Side-chain swaps in a minibinder against a YbhB/YbcL family protein

The target was a Raf kinase inhibitor-like protein of the YbhB/YbcL family from Streptacidiphilus, possibly one domain of a longer chain.

Target sequence: MHRTTVRTAALVAPLLALAGCGSSSAPAQSSTPAAITLTSSAFADSQTIPTQYTCSGTGTIPPLSWTGVPKDTAWLALYMEDTSAADLTHWYTVEIPAGTTGVTEGQQPQGHIVTTYLPPCPEGGTEDDYVFTVYALPKGYSPTKIGKVIAFDPTGLHAHAIGEGTLTGTFYRKP

Starting 64-residue binder: MTPEELIERLEEEFPDLFQPDNEFIVIKKGDGWEIQGKGVSKERLKNAVKQVAPDDDLKIIYED

The site centred on the target's strand from V149 to F152, with which the binder's first strand paired. On one side lay the target's T144 to K148 loop, and on the other its Y79, E81, D87 to T89, V114 and T115. All structures and binding effects here were computed rather than measured, and may be mistaken. Each candidate was built on the baseline, the best design so far, and compared with it.

The first candidate combined F24T and K28L in the binder's first strand. F24 had rested on target V149 and K28 on target D153, and both had made backbone hydrogen bonds to the target strand. It underperformed in silico, with no reliable bound arrangement. Lost hydrophobic cover or a lost charge beside D153 could have been responsible.

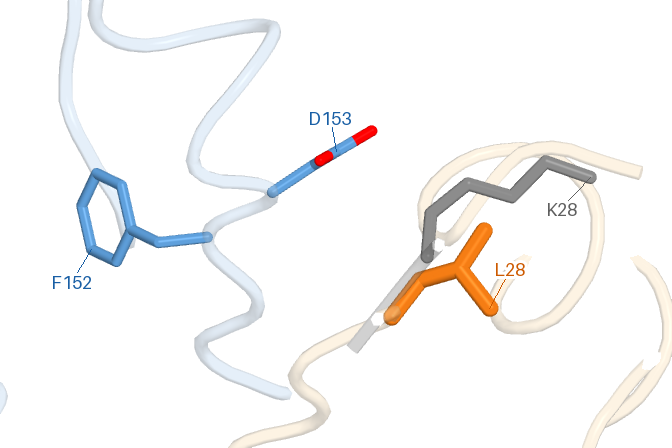
K28L beside target F152 and D153, with the old side chain gray, the new one orange and target residues blue. Dashes in these pictures mark polar contacts in a single prediction; the text counts only contacts that most of the models share.

F24L came alone, exchanging the ring against target V149 for a branched aliphatic group. The swap was predicted to be harmful, and the binder's placement became uncertain. Hydrophobicity alone was apparently insufficient, and the shape of phenylalanine may have mattered.

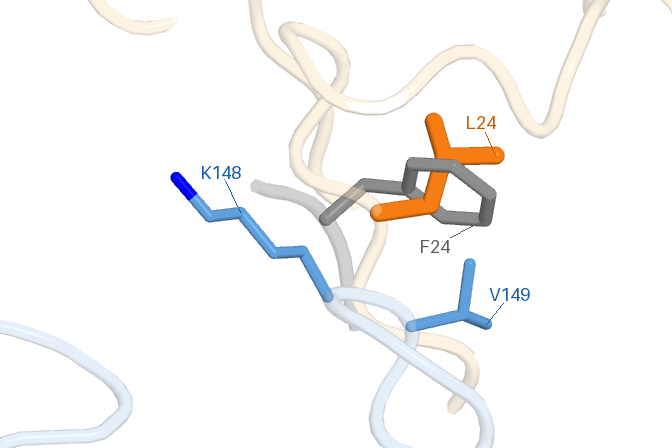
F24L with target K148 and V149.

Next were P3Y and D21K. P3, in the binder's first helix, had lain against target A151, F152 and D153, while loop residue D21 had no lasting contact. The candidate underperformed in silico and could not be docked convincingly. Tyrosine may have crowded the target strand, though the charge reversal was not tested separately.

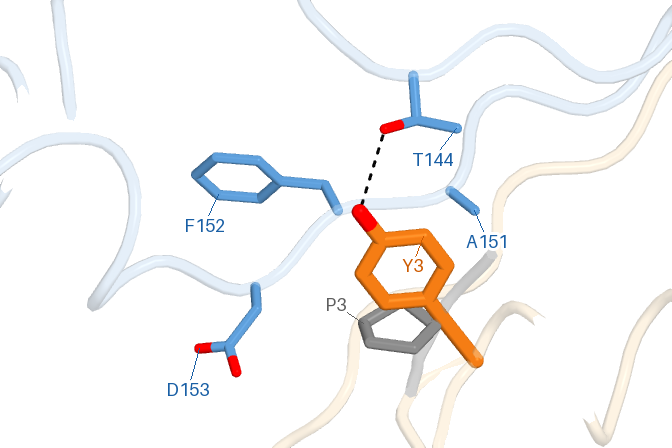
P3Y near target T144, A151, F152 and D153.

E23N shortened and neutralized a first-strand residue that had touched target K148. The prediction was that it did harm, and no dependable complex emerged. An acid beside that lysine probably supplied an attraction that asparagine could not.

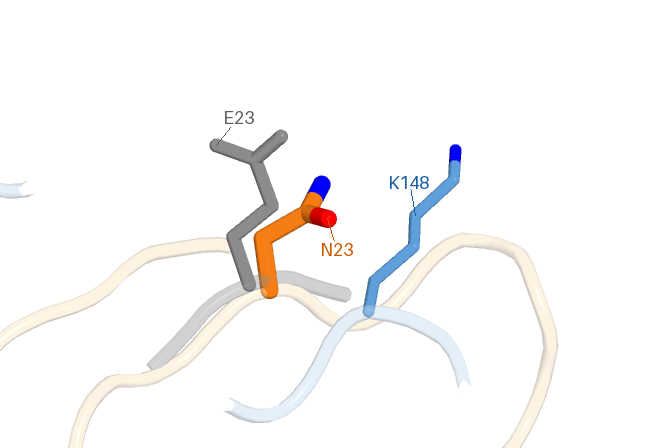
E23N next to target K148.

F18K was paired with K29Y. The binder's loop residue F18 had covered target I146 and V149. K29, ending the first strand, had formed a salt bridge with target E81 and hydrogen bonds to Y79, T89 and the D87 backbone. Together the swaps were predicted to be harmful, leaving the binding geometry unresolved. Either was a plausible cause, since one put charge on a hydrophobic patch and the other removed it from a polar one.

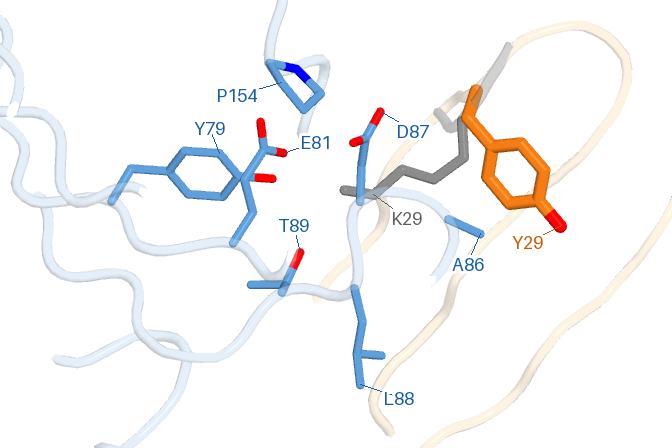
K29Y laid onto the earlier design's pose, among target residues including Y79, E81, D87 and T89.

F18L and F24Y more conservatively altered the binder's phenylalanines on target I146 and V149. This candidate underperformed in silico and lacked a trustworthy pose. A smaller side chain at 18 or an added hydroxyl at 24 may have spoiled a close fit.

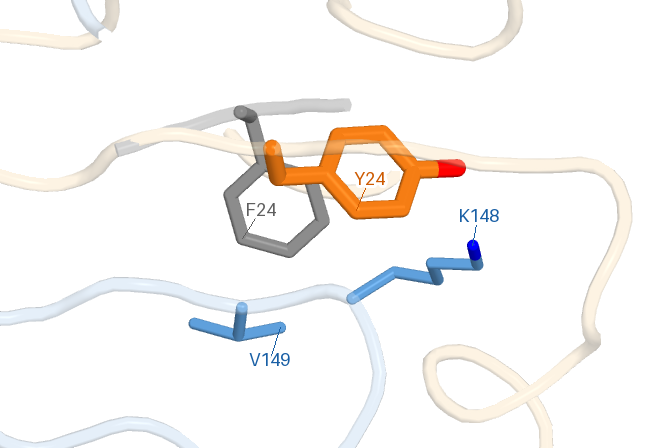
F24Y with target K148 and V149.

E8F changed a helix residue that had only grazed target I146, while F18I replaced the ring over I146 and V149. The pair was predicted to be harmful, and no clear binding mode remained. A new ring at 8 seemingly did not substitute for the one at 18, although it could have caused trouble itself.

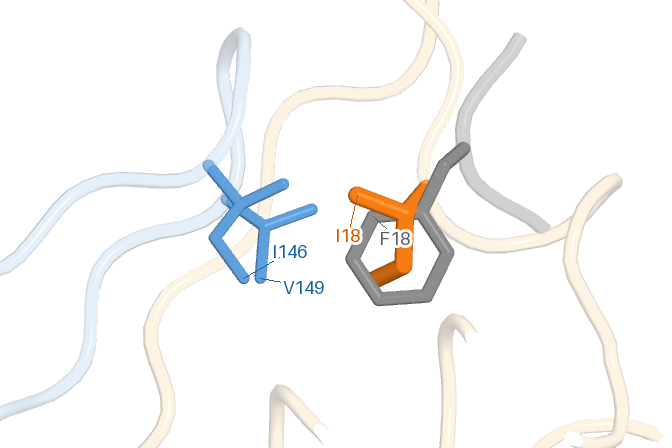
F18I laid onto the earlier design's pose, by target I146 and V149.

F24R and I25R placed arginines in the binder's first strand, where F24 had met target V149 and I25 had met V114 and I150. The candidate underperformed in silico, without a credible complex. Covering these nonpolar surfaces with charged groups was probably costly.

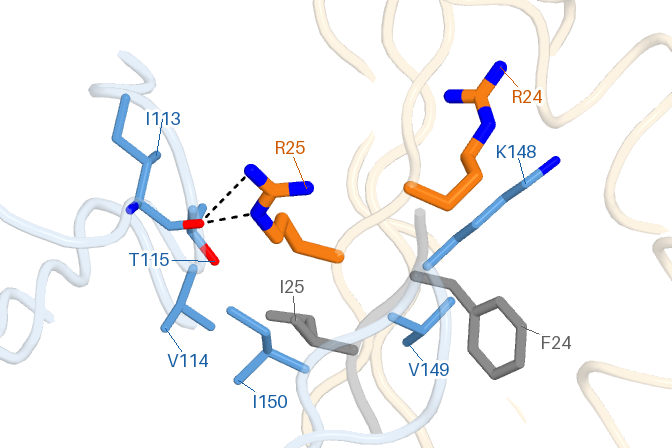
F24R and I25R facing target residues including V114, K148, V149 and I150.

Q36H changed a residue in the binder's second strand that had hydrogen-bonded to target T115 and the T89 backbone. It outperformed the baseline in silico and was carried forward. Histidine lay against T115 without those bonds, while binder K29 gained contact with target D87, and binder E34 with L88 and T89. The compact ring may have let this edge of the binder settle closer.

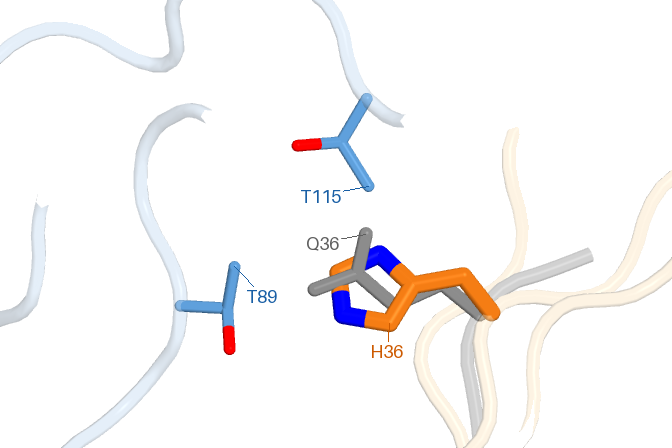
Q36H between target T89 and T115.

P3N put a polar amide where the binder's proline had touched target A151, F152 and D153. It was predicted to be very harmful. Asparagine kept A151 and hydrogen-bonded to the F152 backbone, but binder E11 and F18 lost target I146, and binder I7 traded A151 for V149. The new bond seemed to come at the price of a displaced helix.

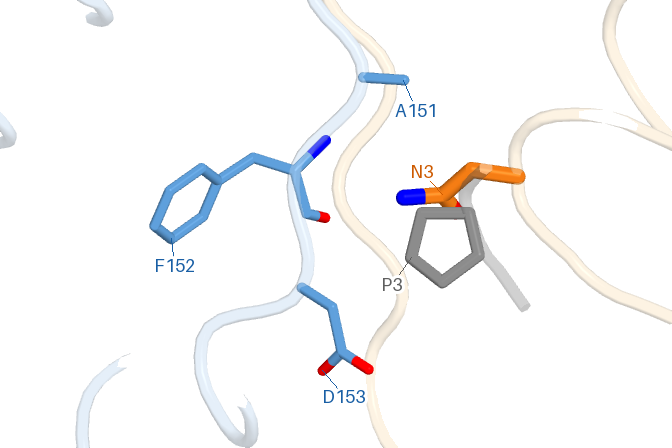
P3N against target A151, F152 and D153.

I27N and K59E followed. In the binder's first strand I27 had nestled among target T89, F152 and P154, and in its third strand K59 had touched L88. The candidate underperformed by a wide margin in silico, and its position on the target was unclear. Losing the hydrophobic contact at 27 was a likely contributor, though K59E may have shared the blame.

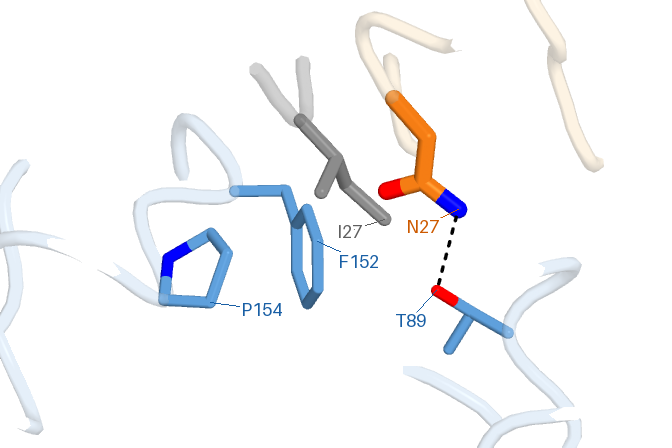
I27N among target T89, F152 and P154.

E4Y replaced a helix residue hydrogen-bonded to target T144, and K29L replaced the lysine that reached target Y79, E81, D87 and T89. Severe harm was predicted, with no well-defined complex. Leucine could supply neither the salt bridge nor the side-chain hydrogen bonds, a likely reason, though the tyrosine's part was unknown.

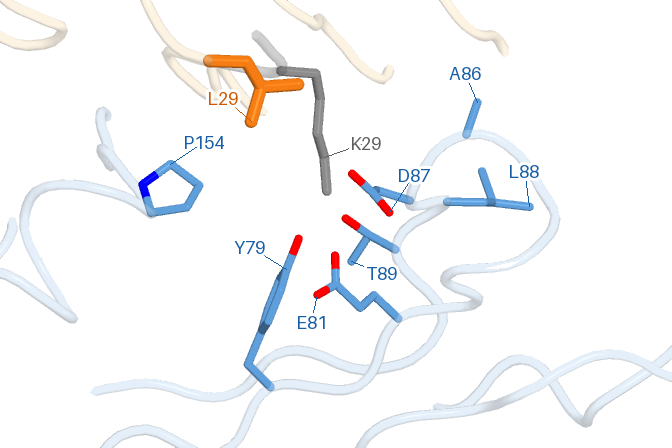
K29L near target residues including Y79, E81, D87 and T89.

E34K reversed a charge in the binder's second strand. The glutamate had lain against target L88 and T89, hydrogen-bonding to the side chain and backbone of T89. This swap alone greatly underperformed in silico and yielded no reliable pose. Lysine cannot accept hydrogen bonds as a carboxylate does, and it may also have repelled the binder's own K29.

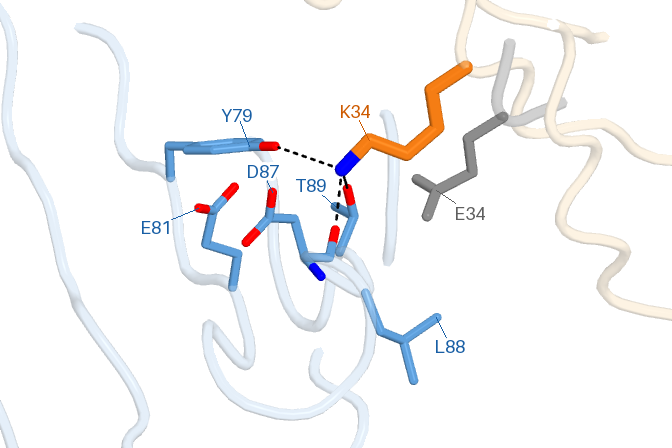
E34K with target Y79, E81, D87, L88 and T89.

E4A and I25V both trimmed side chains. Binder E4 had hydrogen-bonded to target T144, and I25 in this baseline had touched target V114 and F152. The candidate far outperformed the baseline in silico, and both swaps were kept. A4 only brushed T144 and A151, while V25 sat on V114 and I150. Binder I7 gained target K145 and V149, and H36 gained T89, although K29 lost some contact with D87. Less bulk may have allowed closer seating, but neither swap could be credited alone.

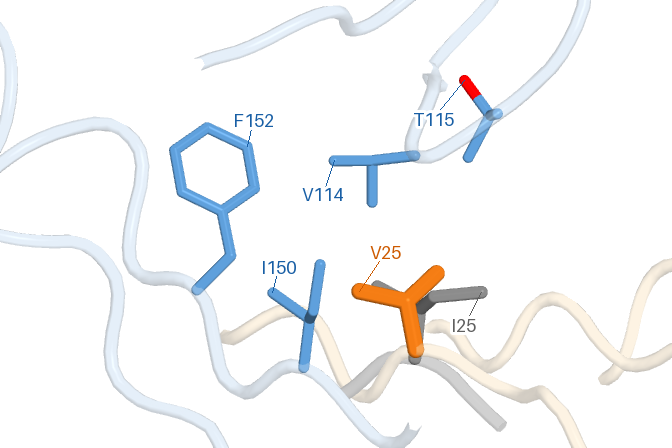
I25V with target V114, T115, I150 and F152.

P3A and E11H changed the binder's first helix, where P3 had met target A151 to D153 and E11 had touched I146. They were predicted to be helpful and entered the baseline. A3 lay on A151 and F152 and hydrogen-bonded through its backbone to D153, while H11 stayed on I146. Binder A4 gained T144, but contacts from I7 to K145 and V26 to A151 went, as did a salt bridge from E23 to K148. Alanine has the backbone NH that proline lacks, a possible advantage that was not separated from the histidine's effect.

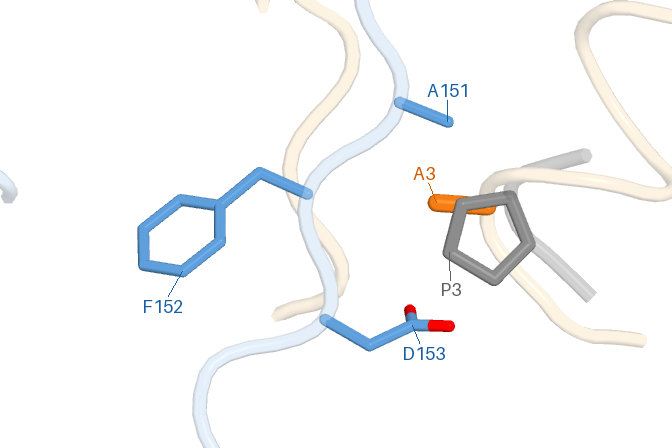
P3A against target A151, F152 and D153.

A4D returned an acid to the helix position touching target T144, alongside D31N in a binder loop without steady target contact. The pair was predicted to be harmless but no improvement, so the baseline stood. D4 hydrogen-bonded to T144 and N31 stayed clear, suggesting that a bond to T144 was worth little.

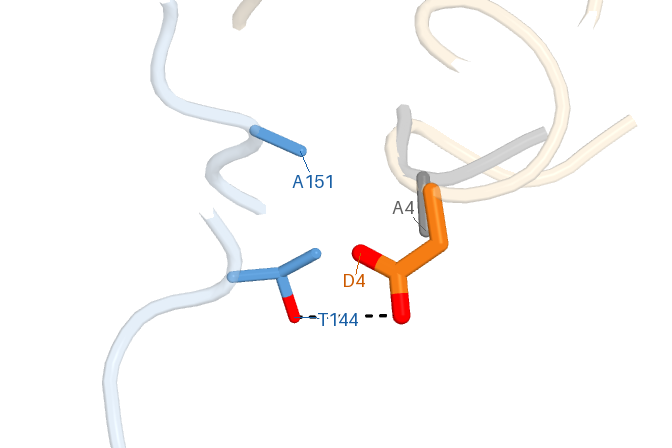
A4D near target T144 and A151.

D55N, in a binder loop, and Y62M, in its third strand, changed residues with no persistent target contact. The candidate outperformed the baseline in silico and replaced it. Neither new residue engaged the target steadily, though binder E23 regained its salt bridge with target K148 and A4 drew back from T144. The contacts did not explain how the swaps acted.

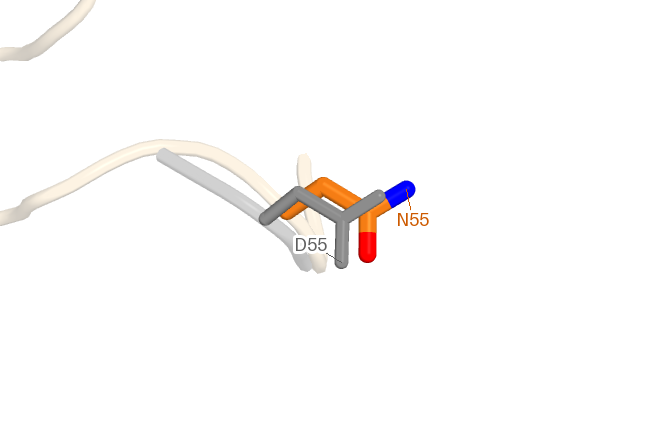
D55N, with no target residue close enough to draw.

A4I enlarged a helix residue that had just skimmed target T144 and A151, and I27E charged the position among target T89, F152 and P154. The combination was predicted to be strongly harmful. I4 reached T144, and E27 hydrogen-bonded to T89 while still touching F152 and P154. However, binder K29 lost its bonds to target Y79 and E81, and K28 lost D153. The acid may have diverted the nearby lysines, and like asparagine it probably suited this largely nonpolar spot poorly.

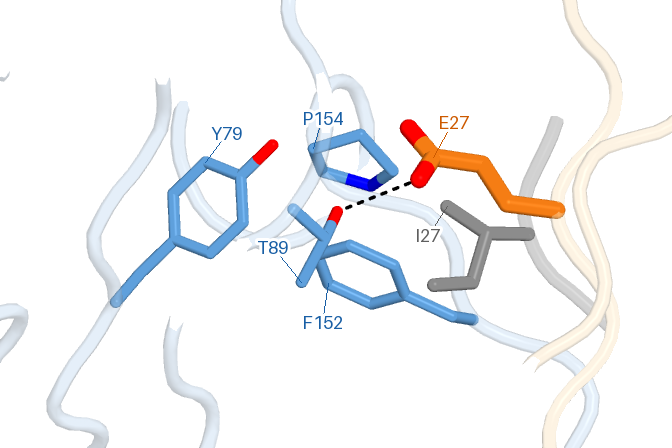
I27E among target Y79, T89, F152 and P154.

A3W came with K28M. Binder A3 had touched target A151 and bonded through its backbone to D153, and K28 had lain against D153 while pairing with the F152 backbone. The candidate underperformed badly in silico, with no convincing placement. Tryptophan may have been too large, and methionine gave up the charge beside D153.

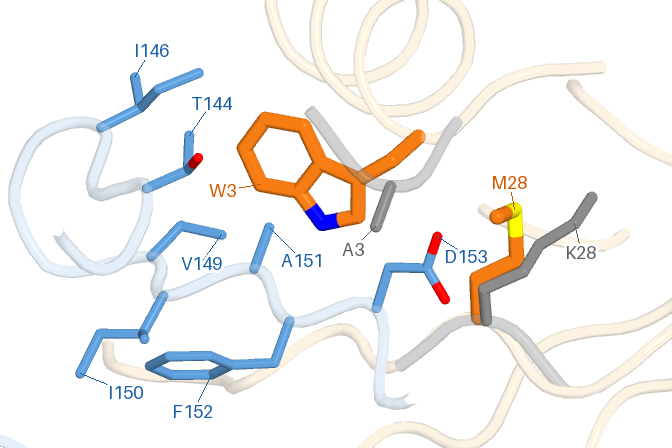
A3W and K28M along target residues including A151, F152 and D153.

The best design overall carried P3A, E4A, E11H, I25V, Q36H, D55N and Y62M. It far outperformed the starting binder in silico and had a confidently predicted interface, in which binder E63 also hydrogen-bonded to target T116.

Final binder sequence: MTAAELIERLHEEFPDLFQPDNEFVVIKKGDGWEIHGKGVSKERLKNAVKQVAPNDDLKIIMED

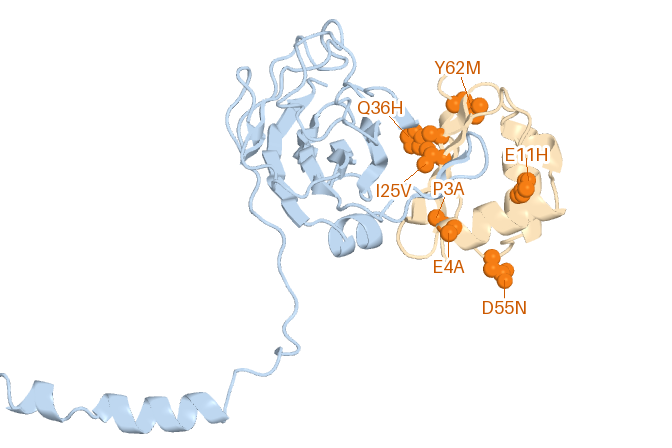
The whole final complex, with the target pale blue, the binder pale orange and side chains that differ from the start as orange spheres.

The predictions favored a binder whose residues 24, 26 and 28 paired through the backbone with target I150 and F152, flanked by well-fitted hydrophobic groups. These were I7, F18 and F24 over target I146 and V149, valine at 25 on V114 and I150, and isoleucine at 27 among T89, F152 and P154. They also favored polar partners around that core: binder E23 for target K148, K28 beside D153, K29 for Y79 and E81, and E34 for T89. Histidine suited position 36 against target T115, and the best design had small residues at 3 and 4.

The changes to avoid, by these predictions, were replacing either phenylalanine, putting bulk or an amide at 3, making 25 or 27 polar, and removing or reversing those charges. Support was firmest at binder positions 3, 23, 24, 34 and 36, where single swaps were tested, while the rest was inferred from pairs and contacts. A new hydrogen bond was a poor trade when the surrounding fit loosened.